Scientist: The target is the IDEAL domain-containing protein from Domibacillus: MLREGEWKTVKIGGMTAVGYVSNIVQSEFYGYRVELTKVIWITDGKYLLRKPSPGIFTEEQLEPIGDFWDKHRDKETLIDLALLTGDKKWFEELTGRKLKWHTVE

The starting minibinder is: MSRKKRIIRLLAIVLAILKSGGRSFAREASALKSPDEIRPVLLILARYGGSASEVYRQYKKVQ

The two are predicted to dock like this:
């Protein structure tokens, strides 16, 4: 179930837009619809900041923002975050390694 | 800038975006030093499901 403030992506033509859910709309004619305010456009691997642009989409058209990112390029930032927040499971997922927190115990 | 200070800064930026419900994105994104920092902001948003309370909890842990 989507909520206002959630971040999603949508494919429009040959581009991908990234934005946040700005409204949830119930229509007598179309049913449940999601207003996504798009702020970033991705084309050919480039990120373009654009004037916020609302659009109306179905829930099926909206995709998670994490599924299309190149994880290798951002791996160091995420590893640092996992370590600093003590997220052992996430760290092991990112690195493929087990943490040795209490190896002698 | 240390890696810890960078993470704290990114979490603060994400938290500010979430507290506004996304409306301050352009202002907060302009505080980033390069377009390459937009991707980490989006990945942090995705990791914590766009939850301001969850991001705040992580922010407090790192400080």
């Amino acid at each position: 179930m989507l909520r206002e403030g959630e971040w999603k992506t949508v494919k429009i033509g040959g581009m991908t837009a990234v934005g946040y859910v700005s409204n949830i709309v119930q229509s007598e004619f179309y049913g449940y619809r999601v207003e996504l305010t798009k702020v970033i456009w991705i084309t050919d691997g480039k990120y373009l900041l654009r004037k916020p642009s609302p659009g109306i989409f179905t829930e099926e058209q909206l995709e998670p923002i994490g599924d299309f990112w190149d994880k290798h390029r951002d791996k160091e930032t995420l590893i640092d975050l996992a370590l600093l927040t003590g997220d052992k499971k996430w760290f092991e997922e990112l690195t493929g390694r087990k943490l040795k927190w209490h190896t002698v115990e | 800038m240390s890696r810890k200070k960078r993470i704290i800064r990114l979490l603060a930026i994400v938290l500010a975006i979430l507290k506004s419900g996304g409306r301050s994105f352009a202002r907060e994104a302009s505080a980033l030093k390069s377009p390459d920092e937009i991707r980490p902001v989006l990945l942090i948003l995705a990791r914590y499901g766009g939850s301001a309370s969850e991001v705040y909890r992580q922010y407090k842990k790192v400080q």

All structures and binding outcomes here are predictions, unsupported by measured affinities.

How does the binder fare with Arg23→Ile/Val62→Trp?

Colleague: It scores far below the start. Arg23, in helix 2, only grazes target Tyr20, while Val62, in helix 4, rests against target Leu84. The variant has no reliable pose. Tryptophan may be too bulky there, but the replacements cannot be judged separately.

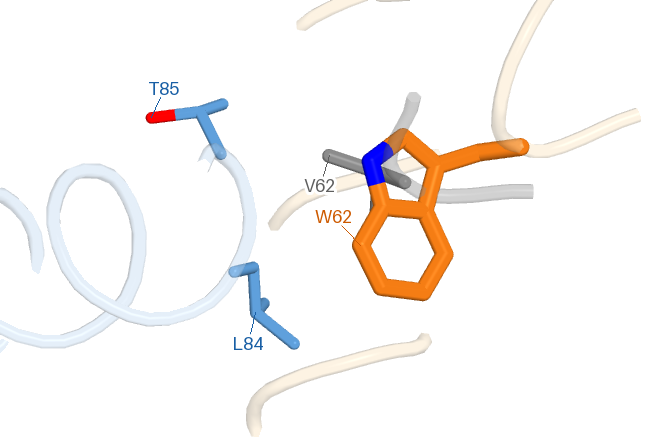
Val62→Trp, overlaid on the earlier pose near target Leu84 and Thr85, with the old side chain gray, the new orange and target residues blue. Here and below, any dashes link polar atoms that lie close in one sampled model; a bond that most other predictions lack is treated as absent in the text.

Scientist: What about Ile8→Lys/Ala46→Leu?

Colleague: That is predicted to be severely damaging, leaving the binding mode uncertain. Ile8 in helix 1 has no steady target contact, whereas Ala46 in helix 3 sits against target Ile65. Leucine might crowd that spot, or lysine might disturb the binder's fold.

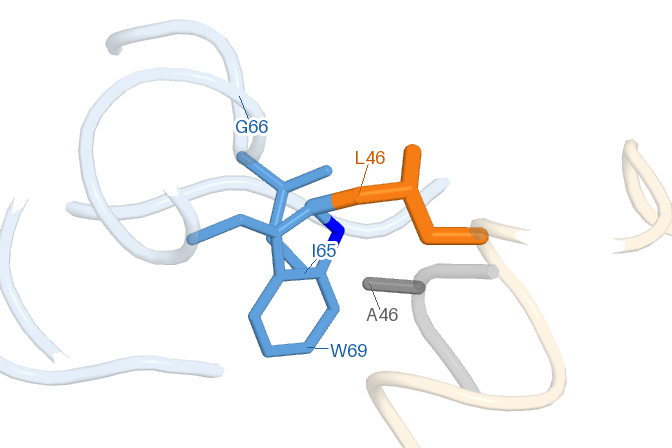
Ala46→Leu beside target Ile65, Gly66 and Trp69.

Scientist: And Arg3→Met/Leu10→Tyr, both in helix 1?

Colleague: The design underperforms in silico. Arg3 originally lies against target Asp80, and Leu10 brushes target Thr77. Methionine removes a positive charge beside an acid, a possible cost, though no dependable pose emerges to check this.

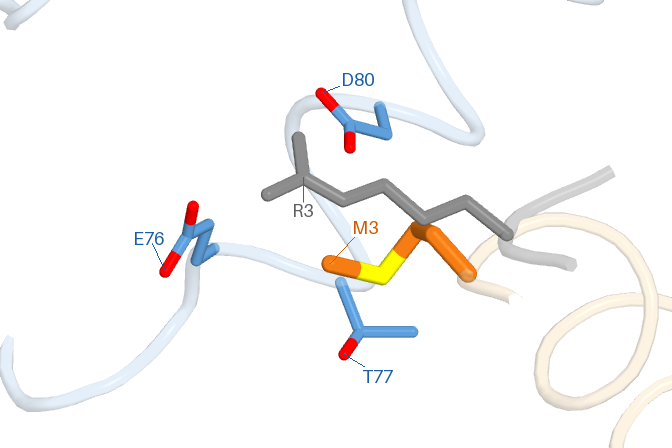
Arg3→Met near target Glu76, Thr77 and Asp80.

Scientist: What does Gly22→Phe/Tyr48→Leu do?

Colleague: It comes out far behind in the prediction, with no settled placement. Loop residue Gly22 skims target Trp7 and Tyr20, and Tyr48 in helix 3 meets target Leu81. Losing glycine's flexibility or tyrosine's broad ring could each hurt.

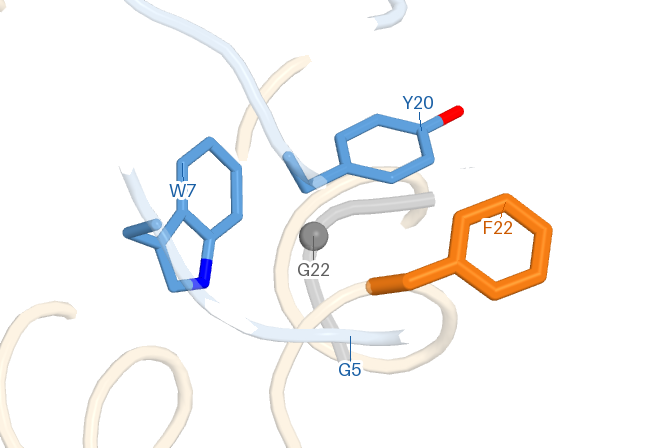
Gly22→Phe with target Gly5, Trp7 and Tyr20.

Scientist: How about Ile17→Gln/Phe25→His?

Colleague: That scores far below the start, and its pose is uncertain. Ile17 in helix 1 contacts target Trp7, while Phe25 in helix 2 covers target Trp7, Val39 and Ile40. More polar side chains probably suit this greasy strand surface poorly.

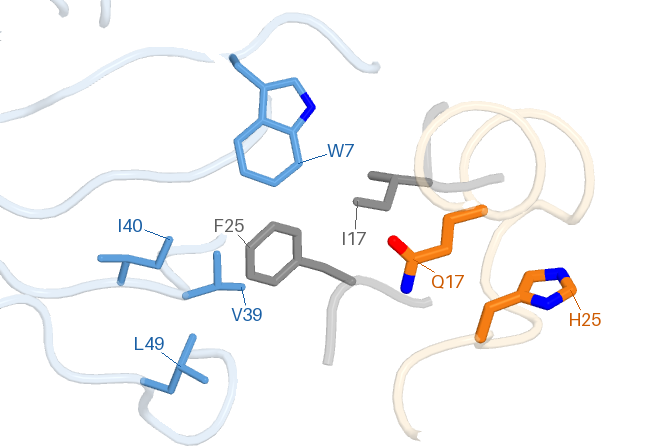
Ile17→Gln/Phe25→His, overlaid on the earlier pose by target Trp7, Val39, Ile40 and Leu49.

Scientist: And Arg6→Glu/Phe25→Leu?

Colleague: The predicted damage is large, with no trustworthy pose. Arg6 in helix 1 starts out hydrogen-bonded to target Thr77, and glutamate reverses its charge near several target acids. Leucine stays hydrophobic but may cover less than Phe25's ring. Either could be responsible.

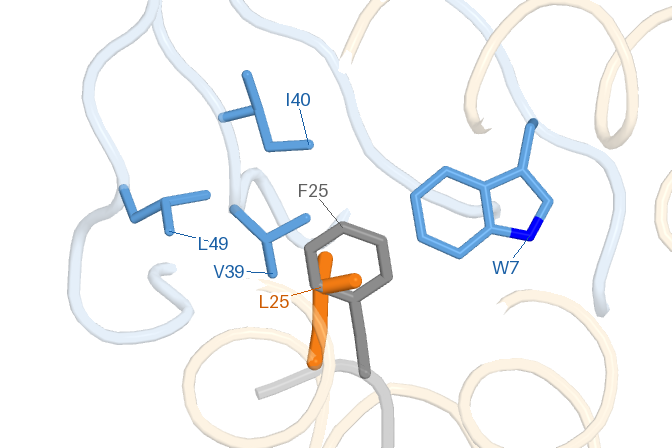
Phe25→Leu facing target Trp7, Val39, Ile40 and Leu49.

Scientist: What happens with Pro40→Arg/Arg47→Gln in helix 3?

Colleague: The pair is predicted to be tolerated, scoring about level. Pro40 hardly reaches target Asp74 and Thr77, whereas arginine forms a salt bridge with the first and a hydrogen bond with the second. Gln47 still touches target Trp90 but loses Arg47's salt bridge to target Asp87. Gains and losses may cancel, and the start remains the incumbent.

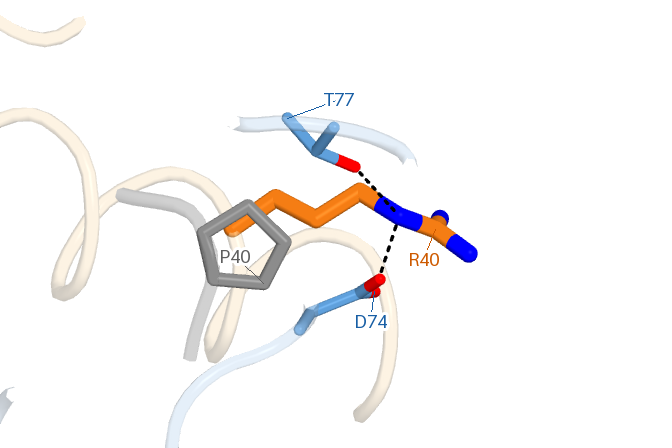
Pro40→Arg beside target Asp74 and Thr77.

Scientist: What about Leu45→Trp/Gln58→Met?

Colleague: It underperforms heavily in silico. Leu45 in helix 3 lies on target Trp7, and Gln58 in helix 4 on target Thr85. A second large ring may not fit beside Trp7, but without a credible pose that is conjecture.

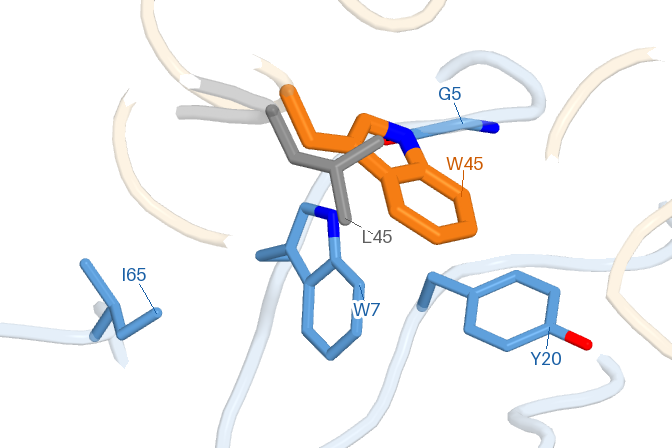
Leu45→Trp among target Gly5, Trp7, Tyr20 and Ile65.

Scientist: And Pro40→Val/Gln58→Ala?

Colleague: This scores above the start and becomes the incumbent. Val40 nestles against target Thr77 and Leu78, plausibly supplying hydrophobic contact that proline lacked. Ala58 largely withdraws from target Thr85, whose backbone now hydrogen-bonds to binder Lys61. Helix 1 loses some contacts, and neither replacement can claim the gain alone.

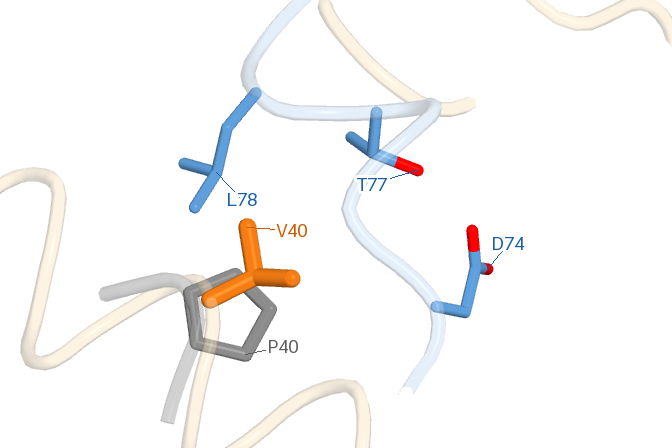
Pro40→Val with target Asp74, Thr77 and Leu78.

Scientist: How does Arg39→Leu/Arg47→Asp compare?

Colleague: It comes out far behind the incumbent in the prediction, without a reliable pose. In helix 3, Arg39 had lain along target Trp69 and Arg73 and hydrogen-bonded to the backbone of target Asp74, a bond leucine's side chain cannot make. Asp47 could also repel target Asp87, formerly its salt-bridge partner.

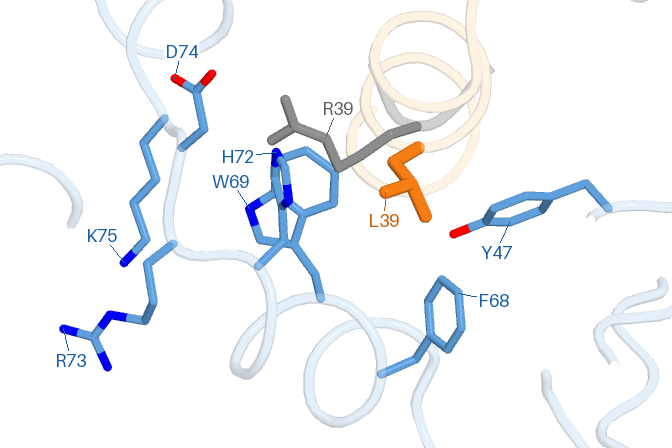
Arg39→Leu near target Trp69, Arg73 and Asp74.

Scientist: What about Gly22→Leu/Leu45→Met?

Colleague: That scores below the incumbent. Leu22 rests on target Tyr20, which glycine only skimmed, and Met45 preserves the contact with target Trp7. However, binder Ile17 leaves Trp7 and binder Ala29 leaves target Leu49. Despite new contacts elsewhere, the binder may sit less well on the strands.

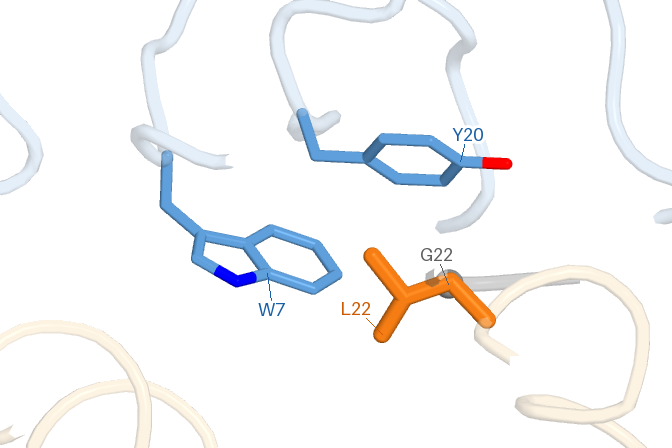
Gly22→Leu by target Trp7 and Tyr20.

Scientist: And Leu11→Thr/Ile38→Leu?

Colleague: The pair is predicted to be damaging. In helix 1, the smaller, more polar Thr11 nearly loses Leu11's contact with target Leu81. In helix 3, Leu38 keeps target Tyr47 and adds target Ile40 and Leu49, though binder Pro35 leaves Tyr47. Uncovering Leu81 may outweigh those additions.

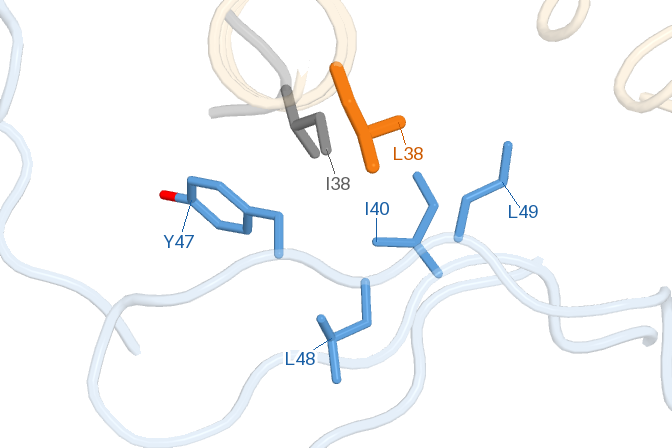
Ile38→Leu against target Ile40, Tyr47 and Leu49.

Scientist: What does Gly49→Asn do by itself?

Colleague: It outperforms the incumbent in silico and takes its place. Glycine, in the loop after helix 3, scarcely touches target Gly5 and Glu6. Asparagine reaches Glu6, and its amide plausibly suits that polar spot. Elsewhere, binder Arg23 gains target Pro52, while binder Leu42 loses target Ile40.

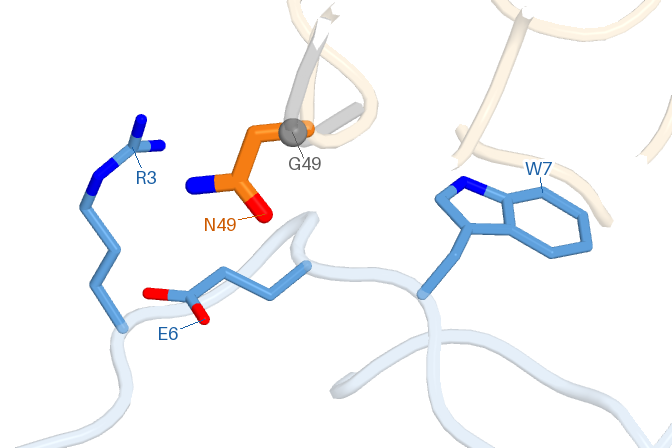
Gly49→Asn near target Arg3, Glu6 and Trp7.

Scientist: And Leu42→His, in helix 3?

Colleague: It scores far below the incumbent. Leucine sits loosely among target Val18, Ile40, Tyr47 and Ile65. Histidine instead meets target Trp7 and Trp69, while binder Ala29 and Ile38 lose contacts with target Leu49 and Tyr47. A polar ring seems ill suited to this hydrophobic hollow.

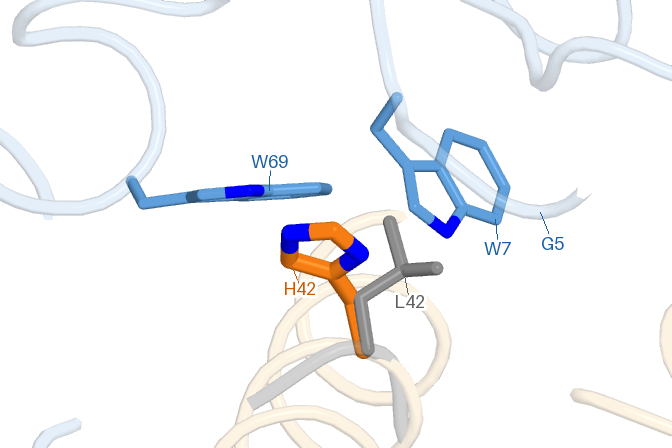
Leu42→His by target Gly5, Trp7 and Trp69, with the old binder overlaid on the new pose.

Scientist: How about Ala26→His/Ala46→Gly?

Colleague: That is predicted to be advantageous, making it the incumbent. In helix 2, Ala26 hardly reaches target Leu49 and Arg50. His26 lies against both and target Pro52, and hydrogen-bonds to the backbones of target Val39 and Arg50. Gly46 retreats from target Ile65, while binder Leu18 gains target Trp7 and Asn49 hydrogen-bonds to target Glu6. Histidine's bonds are an appealing explanation, but glycine may contribute by making room.

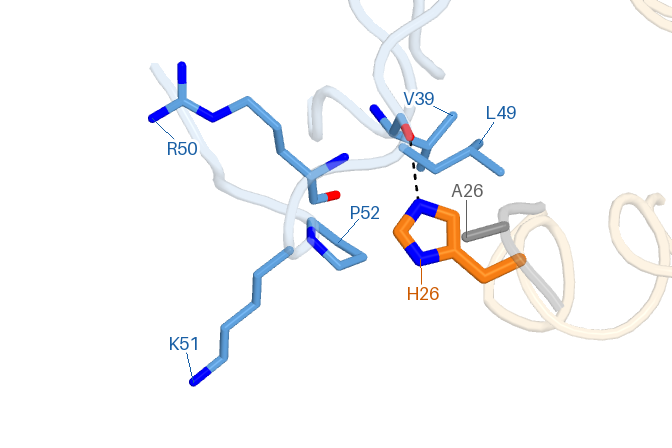
Ala26→His with target Val39, Leu49, Arg50 and Pro52.

Scientist: What about Ile17→Leu?

Colleague: It underperforms badly in silico. Ile17 contacts target Trp7, but leucine finds no steady partner. Binder Leu18 also leaves Trp7, and His26 loses its bond to target Val39. Since the two side chains are isomers, shape probably matters as well as hydrophobicity.

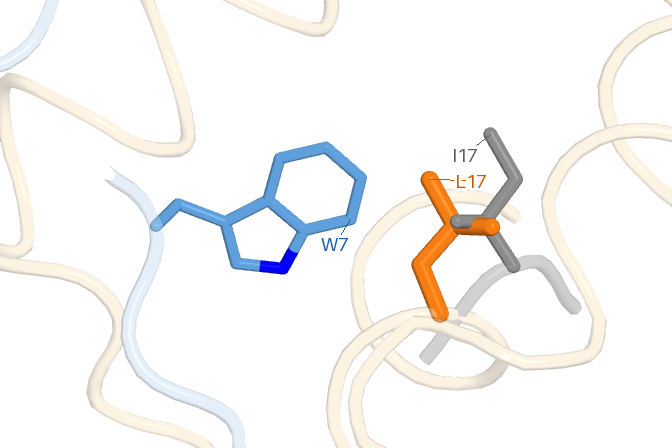
Ile17→Leu beside target Trp7.

Scientist: And Val40→Ile?

Colleague: The prediction is essentially unchanged, so valine stays. Both side chains touch target Thr77 and Leu78, and binder Ile7 now also reaches Thr77. The site apparently accommodates an extra carbon without rewarding it.

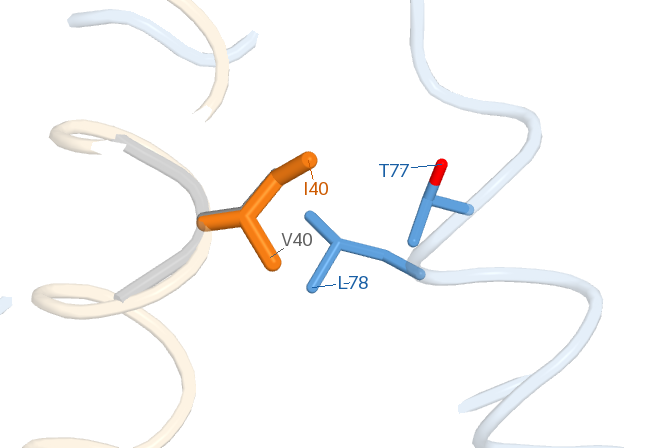
Val40→Ile against target Thr77 and Leu78.

Scientist: What happens with Gly22→Ala/Arg39→Ile?

Colleague: It comes out far behind in the prediction. Ala22 gains contact with target Tyr20. Ile39 meets target Tyr47 and His72, giving up arginine's contacts with target Trp69, Arg73 and Asp74. Binder Ile17 and Leu18 both leave target Trp7. A stiffer loop or the missing arginine could explain it.

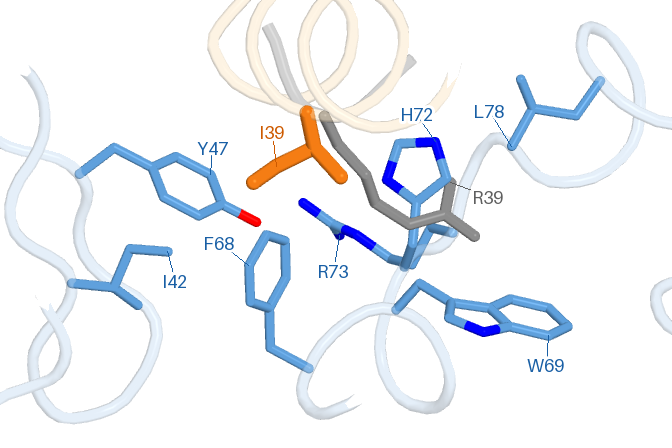
Gly22→Ala/Arg39→Ile, shown at position 39 near target Tyr47, Trp69, His72 and Arg73.

Scientist: And Lys61→Gln, in helix 4?

Colleague: It is predicted to be tolerated, with no real gain, so lysine stays. Both residues rest against target Thr85, suggesting that the positive charge matters little here.

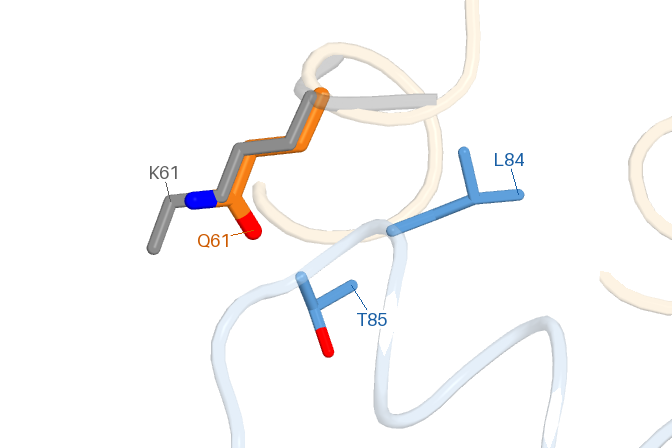
Lys61→Gln beside target Leu84 and Thr85.

Scientist: Which design is best overall?

Colleague: The incumbent, carrying Ala26→His/Pro40→Val/Ala46→Gly/Gly49→Asn/Gln58→Ala. It scores far above the start and has a confidently predicted interface.

Its sequence is: MSRKKRIIRLLAIVLAILKSGGRSFHREASALKSPDEIRVVLLILGRYNGSASEVYRAYKKVQ

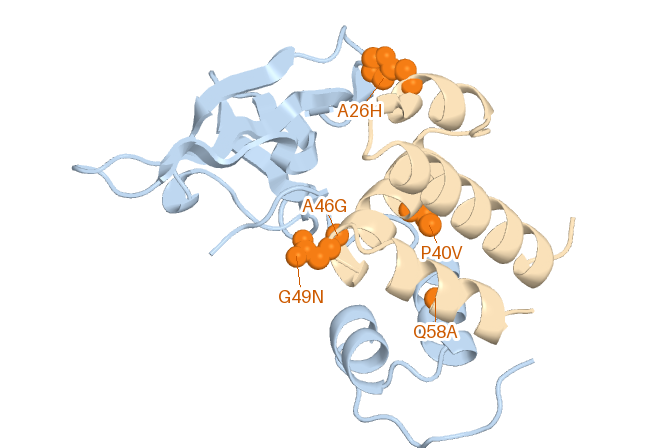
The whole final complex, with the target pale blue, the binder pale orange and side chains differing from the start as orange spheres.

Scientist: So what does this target want from a binder?

Colleague: The predictions favor well-fitted hydrophobic side chains over two surfaces. On the strands, binder Ile17, Leu18, Phe25 and Leu45 cover target Trp7, while Leu42 meets target Val18, Ile40 and Tyr47. On the helices, binder Ile7, Leu11 and Ile44 cover target Leu81, and valine or isoleucine at position 40 suits target Thr77 and Leu78.

Around these, they favor polar partners: binder Asn49 for target Glu6, His26 for the backbones of target Val39 and Arg50, and Arg39 for the backbone of target Asp74. Binder Arg3 and Arg47 pair with target Asp80 and Asp87, although the latter bridge appears expendable alongside Pro40→Arg.

The clearest replacements to avoid are Ile17→Leu and Leu42→His, each predicted to be very damaging alone. On the weaker evidence of paired replacements, the predictions also favor keeping Gly22, Phe25 and Arg39, keeping position 46 small, and avoiding tryptophan at 45 or 62 and acids at 6 or 47.